# Replacements in an antibody Fv directed at the flavohemoprotein globin domain

The target was the globin domain of Bacillus subtilis flavohemoprotein.

Target sequence: MLDNKTIEIIKSTVPVLQQHGETITGRFYDRMFQDHPELLNIFNQTNQKKKTQRTALANAVIAAAANIDQLGNIIPVVKQIGHKHRSIGIKPEHYPIVGKYLLIAIKDVLGDAATPDIMQAWEKAYGVIADAFIGIEK

Starting Fv, numbered sequentially along each chain: VH: QVQLVQSGAEVKKPGASVKVSCKAFGYTFTKHQMHWVRQAPGQGLEWVGWIVPNNGVARYAQKFQGRVTMTRDTSISTAYMELSRLRSDDTAVYYCARPNLRDGSLVFDYWGQGTMVTVSS VL: DIQMTQSPSSVSASVGDRVTIACQASQSIGSSLNWYQQRPGKAPQLLIYKASNLQSGVPSRFSGSGSGTDFTLTINSLQPEDFATYYCQQLNFLTATFGGGTKLEIK

Computed backbone of the complex, before any changes:
């Protein structure tokens, strides 16, 4: 459960992250695949589909963050994405890796405007969102 | 051609409230925070707070907590700041300002023209 | 919260002079420091962002430097139109904090 301060911080950054969604997604995948090339087989099924899949994950996390205080409003979307991830081989142990590189990409885009408090809030929010993806699959 | 246009000057008595508006033009209103900054005559700039127009979340400087309320109407791209229980030392020009992310740093790239609020008996 | 200390509070100088204005943050803010110029009766205008980047249309006689806690605005070869008040500012997603301002007066 996130406190009100954390929710305020997350919601304050969502508009900027929505503006830069494609940049965040690109940096996230480039760095993640550089360090974890084994994930290419899971996340990059074909050249024709890789852009669509990459965009969908980043969009899902940003959309979940926009509604972090009312996660019930996005449960259908989270459930659909969780089922799709499972069908292509994404496992619970992949979500910490995804989280690491997503947070790095967010930090890159926000730059110095991302104080330690802001990045700590995003770490907490990602944990809640990832648990929702994992928990729905159970 | 980004522009922020504020409501006109106001004269108020102590104890009253004032509501200042800031209408945004030339950009997507919901994609930026909106900040409010005030300046008493002959004094420096003082940050009041911000609102996120997309979801209505607001944060206020501690000095104004409990007396300021920031709202918006996204259908007309307008932000509002209401200050209650006015005192003579609330006499100031009130500005709205738009933050924008430039090279990984935030800046107020556009300001409203300011709204003079005078509080006198 | 981050406090911004700006000095001097005023400076008197002649056309052609070099003027330096200092700004100190109470904790490190990296390079997230902006400078604004405010002419009498007008709203502030962005002058420099991210410590050292000139806003479009700002003359090259203005420069900014610094990082961490110590920042400087320099005006080389002061012009009559530079008579104004200058503010430093820290801005992040949570708060904005301004320095106290430096009023530049021409002798």
């Amino acid at each position: 459960m996130l406190d009100n301060k954390t929710i305020e911080i997350i919601k304050s950054t969502v508009p900027v992250l929505q503006q830069h969604g494609e940049t965040i997604t690109g940096r996230f995948y480039d760095r993640m695949f550089q360090d974890h090339p084994e994930l290419l087989n899971i996340f990059n099924q074909t050249n024709q589909k890789k852009k669509t899949q990459r965009t969908a994950l980043a969009n899902a996390v940003i959309a979940a963050a926009a509604n972090i205080d009312q996660l019930g409003n996005i449960i259908p979307v989270v459930k659909q994405i969780g089922h799709k991830h499972r069908s292509i081989g994404i496992k619970p142990e992949h979500y910490p890796i995804v989280g690491k590189y997503l947070l790095i990409a967010i930090k890159d885009v926000l730059g110095d405007a991302a104080t330690p408090d802001i990045m700590q809030a995003w770490e907490k929010a990602y944990g809640v969102i990832a648990d929702a993806f994992i928990g729905i699959e159970k | 051609q980004v522009q922020l246009v504020q409501s006109g000057a106001e004269v108020k008595k102590p104890g009253a409230s004032v509501k200042v508006s800031c209408k945004a033009f030339g950009y997507t209103f919901t994609k930026h925070q909106m900040h409010w900054v005030r300046q008493a005559p002959g004094q420096g700039l003082e940050w009041v707070g911000w609102i996120v127009p997309n979801n209505g979340v607001a944060r206020y400087a501690q000095k104004f907590q409990g007396r300021v309320t920031m709202t918006r109407d996204t259908s007309i791209s307008t932000a509002y700041m209401e200050l209650s229980r006015l005192r003579s030392d609330d006499t100031a020009v009130y500005y709205c300002a738009r933050p924008n992310l430039r090279d990984g740093s935030l800046v107020f790239d556009y300001w409203g023209q300011g709204t003079m609020v005078t509080v006198s008996s | 919260d981050i406090q911004m200390t700006q000095s001097p509070s005023s400076v008197s100088a002649s056309v052609g002079d070099r003027v330096t204005i200092a700004c100190q943050a109470s904790q490190s803010i990296g390079s997230s420091l902006n400078w604004y110029q405010q002419r009498p009766g007008k709203a502030p205008q962005l002058l420099i962002y991210k410590a050292s980047n000139l806003q479009s249309g700002v003359p090259s006689r203005f420069s900014g430097s610094g990082s961490g806690t110590d920042f400087t605005l320099t005006i080389n070869s002061l012009q009559p139109e530079d008579f104004a008040t200058y503010y430093c500012q820290q801005l992040n997603f949570l708060t904005a904090t301004f320095g106290g301002g430096t009023k530049l007066e021409i002798k």

All structures were predicted, and effects on binding were computed from those models rather than measured.

Trial 1. VH V52N ranked far worse than the starting design. The valine, in CDR-H2, had rested against target S12 and P15, whereas the asparagine variant could not be placed on the target with confidence. A polar amide probably suited the nonpolar proline ring less well than a small hydrophobic side chain did.

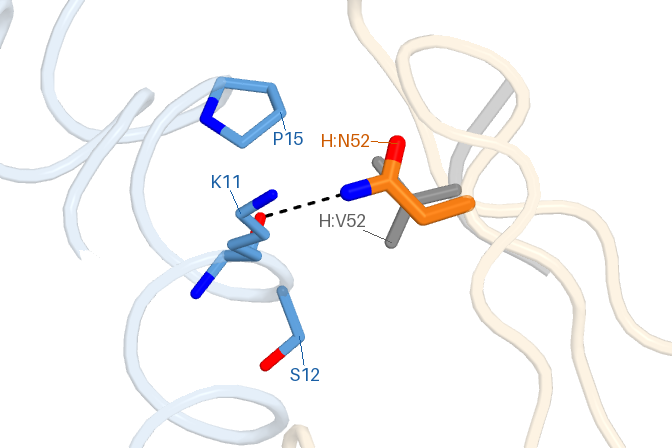
VH V52N with target K11, S12 and P15, showing the old side chain in gray, the new one in orange and target residues in blue. The close-ups each come from a single predicted structure, whose polar contacts are dashed; the text counts only contacts that most of the models share.

Trial 2. With VH V107Y the design ranked better and became the running best. Neither valine nor tyrosine at this CDR-H3 position made a persistent contact with the target, so direct contacts did not explain the gain. The aromatic ring may have helped support the loop's shape.

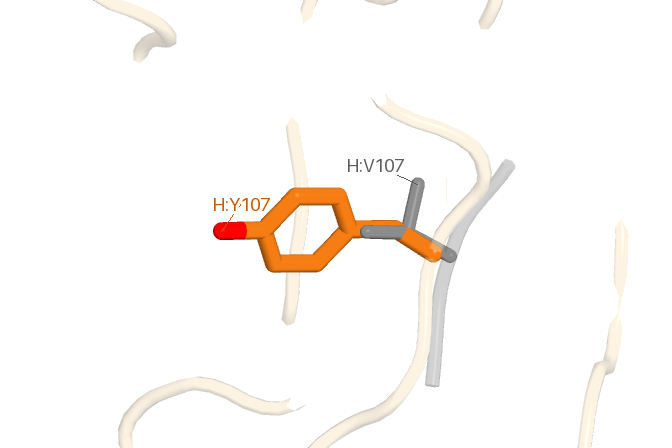
VH V107Y, with no target residue near enough to be drawn.

Trial 3. The pair VH L101M/VL L94W ranked far worse than the running best. VH L101 in CDR-H3 had covered a hydrophobic patch of target V16, V109 and L110, while VL L94 in CDR-L3 had met target I9 and I118. No reliable arrangement of the new complex emerged. Both new side chains were also hydrophobic, suggesting a problem of shape or size, although neither replacement was tested alone.

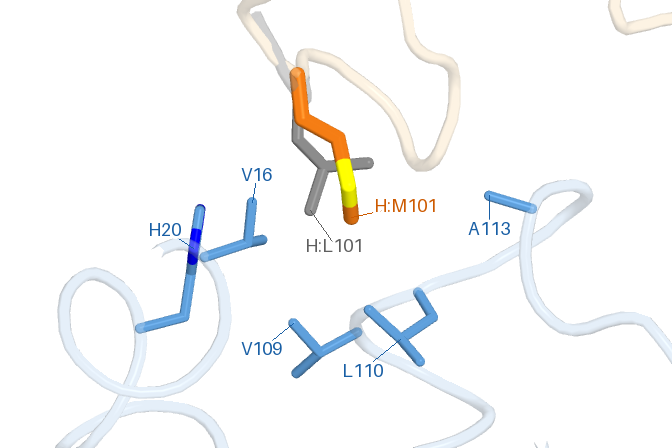
VH L101M with target V16, H20, V109, L110 and A113.

Trial 4. VH V52N/VL G30D ranked far worse, and the model gave no dependable placement. VH V52 had again lain against target S12 and P15, while VL G30 in CDR-L1 had only grazed target D112. An aspartate there might have been repelled by D112, but VH V52N alone had caused a similar failure in trial 1, leaving the effect of the added charge unknown.

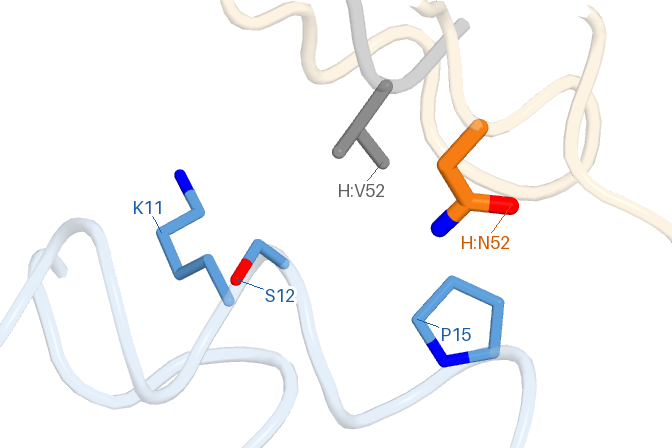
VH V52N beside target K11, S12 and P15.

Trial 5. VH K31Q left the ranking about the same and was not kept. The CDR-H1 lysine had leaned on target Q19 and hydrogen-bonded to it through its own backbone; glutamine retained only the packing. Contacts of VH V57 with target E8, VL N92 with target A113 and VL L94 with target I9 also lapsed. The positive charge at this position appeared dispensable.

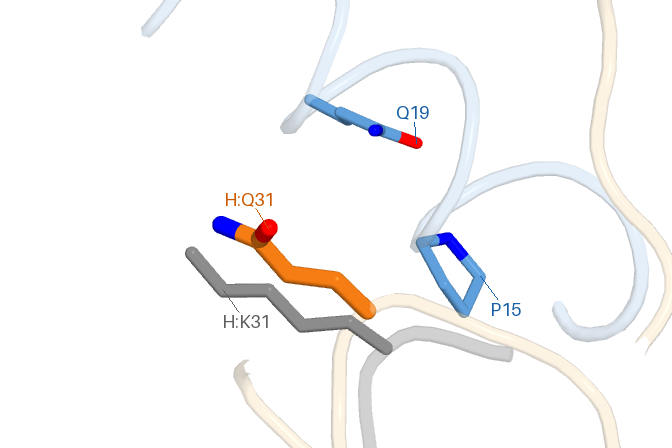
VH K31Q with target P15 and Q19.

Trial 6. VH F108L ranked about level with the running best and was set aside. Neither residue at this CDR-H3 position steadily touched the target. Elsewhere, VH N54 reached target P15, VH N55 hydrogen-bonded to the backbone of target K11, and the backbones of VL F93 and target A113 formed a hydrogen bond. VH K31 lost its contacts with target Q19, and VH R59 its salt bridge to target E8. These gains and losses may have offset each other.

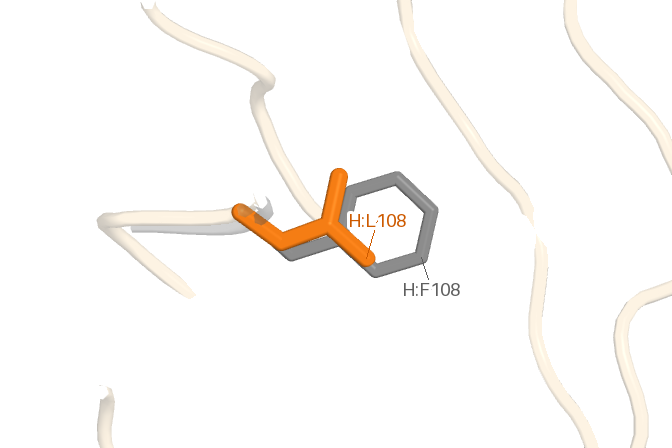
VH F108L, with no target residue within drawing distance.

Trial 7. The ranking was essentially unchanged by VL S31Y, and serine was retained. This CDR-L1 position hydrogen-bonded to target D112 through its backbone with either side chain, which probably explained why a much larger residue was tolerated without benefit. The contacts between VH K31 and target Q19 again disappeared at no evident cost.

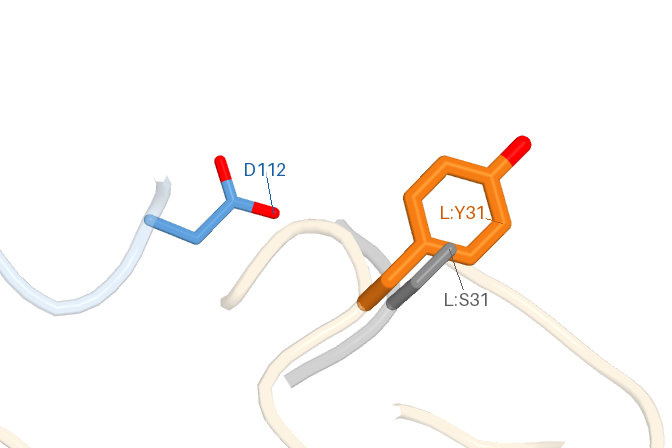
VL S31Y with target D112.

Trial 8. VL L94F ranked worse. Phenylalanine kept the leucine's contacts with target I9 and I118 and added T115. Hydrogen bonds also appeared from VH N55 to the backbone of target K11 and from VL S32 to target D112, while VH K31 parted from target Q19 and VH V57 from target E8. The rigid ring may have fitted the two isoleucines less comfortably than leucine and shifted the Fv, so touching more of the target brought no advantage.

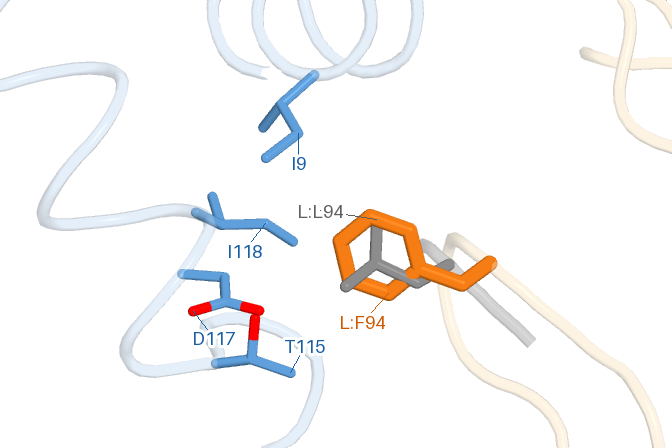
VL L94F with target I9, T115, D117 and I118.

Trial 9. VH K31G/N55D ranked better, and both replacements joined VH V107Y in the running best. Glycine gave up the packing against target Q19 but preserved the backbone hydrogen bond to it. In CDR-H2, aspartate lay against target K11 as asparagine had, and its negative charge added a salt bridge to that lysine. VL F93 also gained contact with target S12. The charge pairing was a plausible source of the improvement, but the two replacements were not separated.

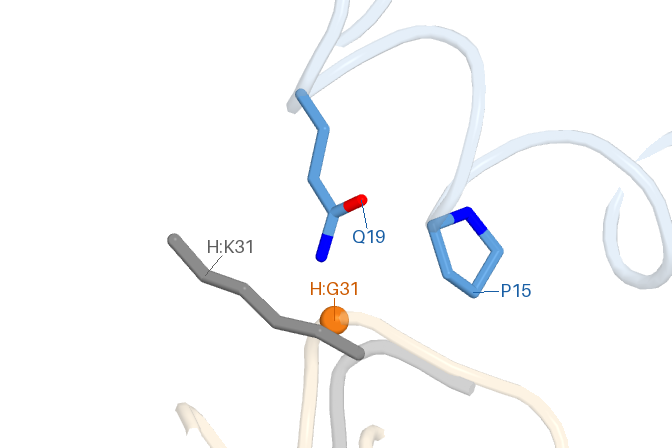
VH K31G with target P15 and Q19.

Trial 10. With VH D103R/L106F, both in CDR-H3, the design ranked worse. Position 103 had no lasting target contact with either charge. At 106, leucine had touched target A113, and phenylalanine reached D112 as well. New contacts linked VH V52 to target S12, VH N54 to target P15 and VL S32 to target D112. However, VH D55 lost its salt bridge, VH V52 left target P15, and VH Q33 lost its hydrogen bond to the backbone of target S12. These scattered changes suggested a less favorable seating of the Fv.

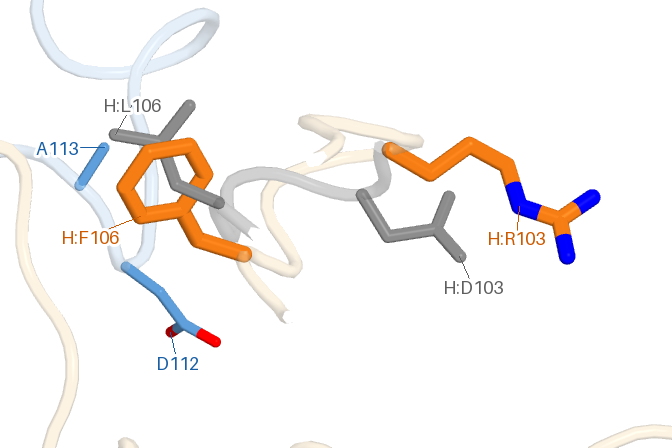
VH D103R/L106F with target D112 and A113.

Trial 11. VH W50T/G104M ranked far worse, with no trustworthy model of the complex. VH W50 in CDR-H2 had pressed against target S12, and the backbone of VH G104 in CDR-H3 had hydrogen-bonded to the backbones of target D112 and A113. Threonine removed a broad aromatic surface, and methionine added bulk where glycine had allowed a close approach. Either could have been responsible.

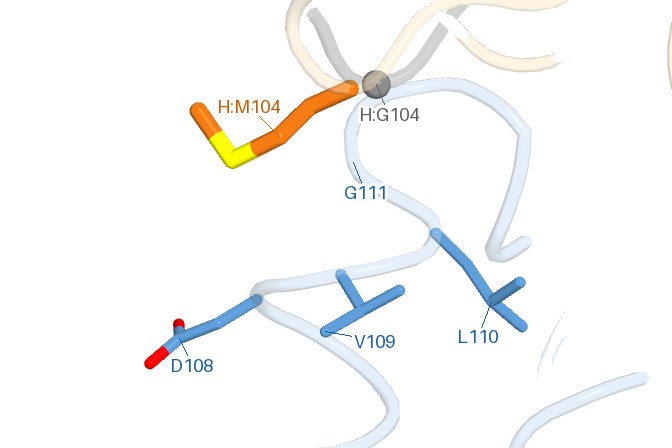
VH G104M with target D108, V109, L110 and G111.

Trial 12. On its own, VH L106F ranked far worse than the running best. The ring settled on target V16 in place of the leucine's partner, A113. VL N92 lost contact with target A113 and T115, and VL L94 with target I118, suggesting that the extra bulk pushed CDR-L3 away. Both designs carrying this phenylalanine thus ranked worse, although why the penalty was milder alongside VH D103R remained unclear.

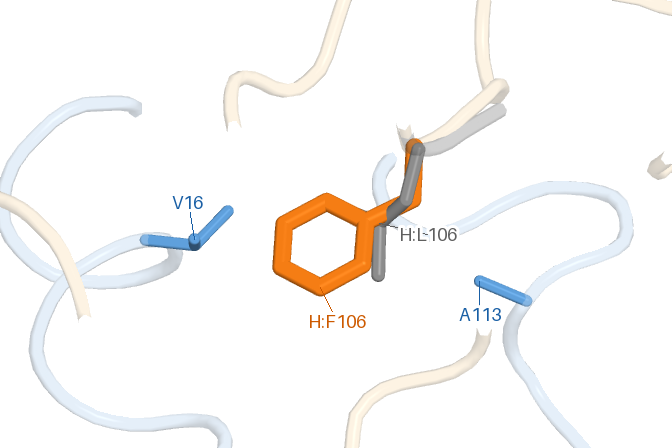
VH L106F with target V16 and A113.

Trial 13. The CDR-H1 pair VH G31S/Q33R ranked far worse, and its position on the target was left uncertain. Previously the VH G31 backbone had hydrogen-bonded to target Q19, and VH Q33 to the backbone of target S12. A long, charged arginine may have been difficult to fit against this helix, but a contribution from the serine could not be excluded.

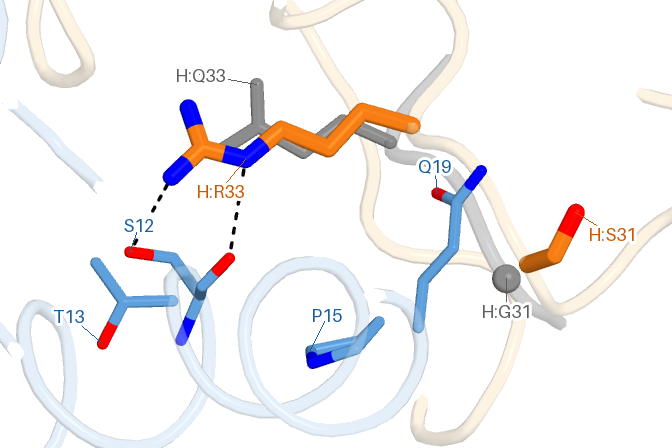
VH G31S/Q33R with target S12, T13, P15 and Q19.

Trial 14. VH D55F ranked better and was carried into the running best. Phenylalanine gave up the salt bridge but stayed against target K11 and extended onto V14, P15 and A66. VH V52 regained target S12 as VH Q33 and VL F93 lost it, and the VL F93 backbone hydrogen-bonded to that of target A113. Covering the nonpolar patch beside the lysine appeared to be worth more than pairing with its charge.

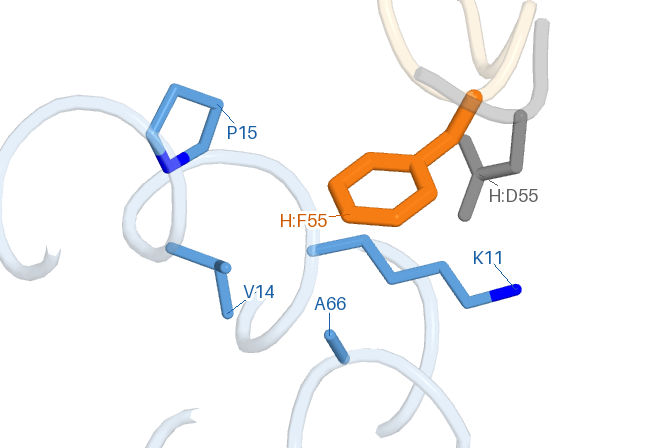
VH D55F with target K11, V14, P15 and A66.

Trial 15. VH G31D/VL S31I ranked far worse than the running best. Both positions kept their backbone hydrogen bonds, to target Q19 and D112 respectively, and the aspartate added packing against Q19. VH Q33 recovered its bond to the backbone of target S12, and VL S32 touched target D112. These contacts did not account for the drop, and neither replacement could be singled out.

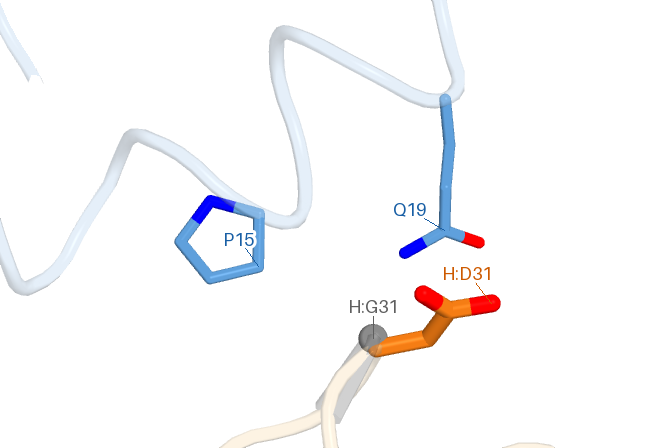
VH G31D with target P15 and Q19.

The best design overall came from trial 14 and carried VH K31G/N55F/V107Y, with VL unchanged. It ranked far better than the starting design, and its interface was predicted with moderate confidence.

Final sequence: VH: QVQLVQSGAEVKKPGASVKVSCKAFGYTFTGHQMHWVRQAPGQGLEWVGWIVPNFGVARYAQKFQGRVTMTRDTSISTAYMELSRLRSDDTAVYYCARPNLRDGSLYFDYWGQGTMVTVSS VL: DIQMTQSPSSVSASVGDRVTIACQASQSIGSSLNWYQQRPGKAPQLLIYKASNLQSGVPSRFSGSGSGTDFTLTINSLQPEDFATYYCQQLNFLTATFGGGTKLEIK

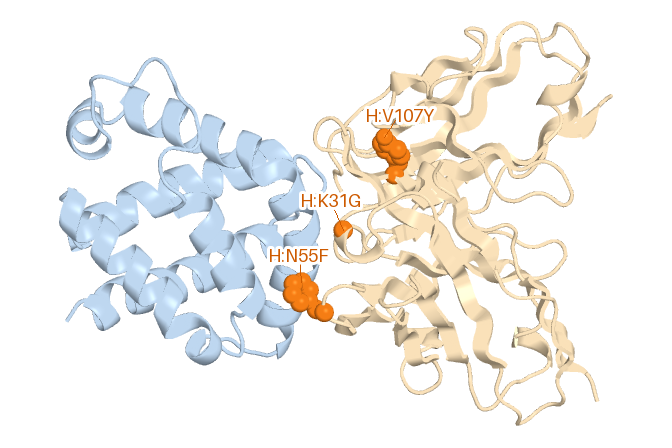
The final complex, with the target in pale blue, the binder in pale orange and side chains that differ from the start as orange spheres.

Taken together, the predictions favored closely fitted hydrophobic side chains on this target. Along the target helix spanning E8 to P15, they favored phenylalanine at VH 55, covering K11, V14, P15 and nearby A66, and a small nonpolar residue at VH 52, supported by VH W50 and V57. The neighboring surface of target I9, V16, V109, L110, A113 and I118 was covered by leucines at VH 101, VH 106 and VL 94, together with VL F93, which was never varied. Hydrogen bonds to target Q19 and D112 came from the backbones of VH G31, VH G104 and VL S31. Away from direct contact, tyrosine was preferred to valine at VH 107.

The predictions disfavored asparagine at VH 52 and phenylalanine in place of leucine at VH 106 or VL 94, so aromatic bulk helped only at selected positions. Replacements at VH Q33, W50, L101 and G104, and the combination VH G31D/VL S31I, also warranted caution, although that evidence came only from paired changes.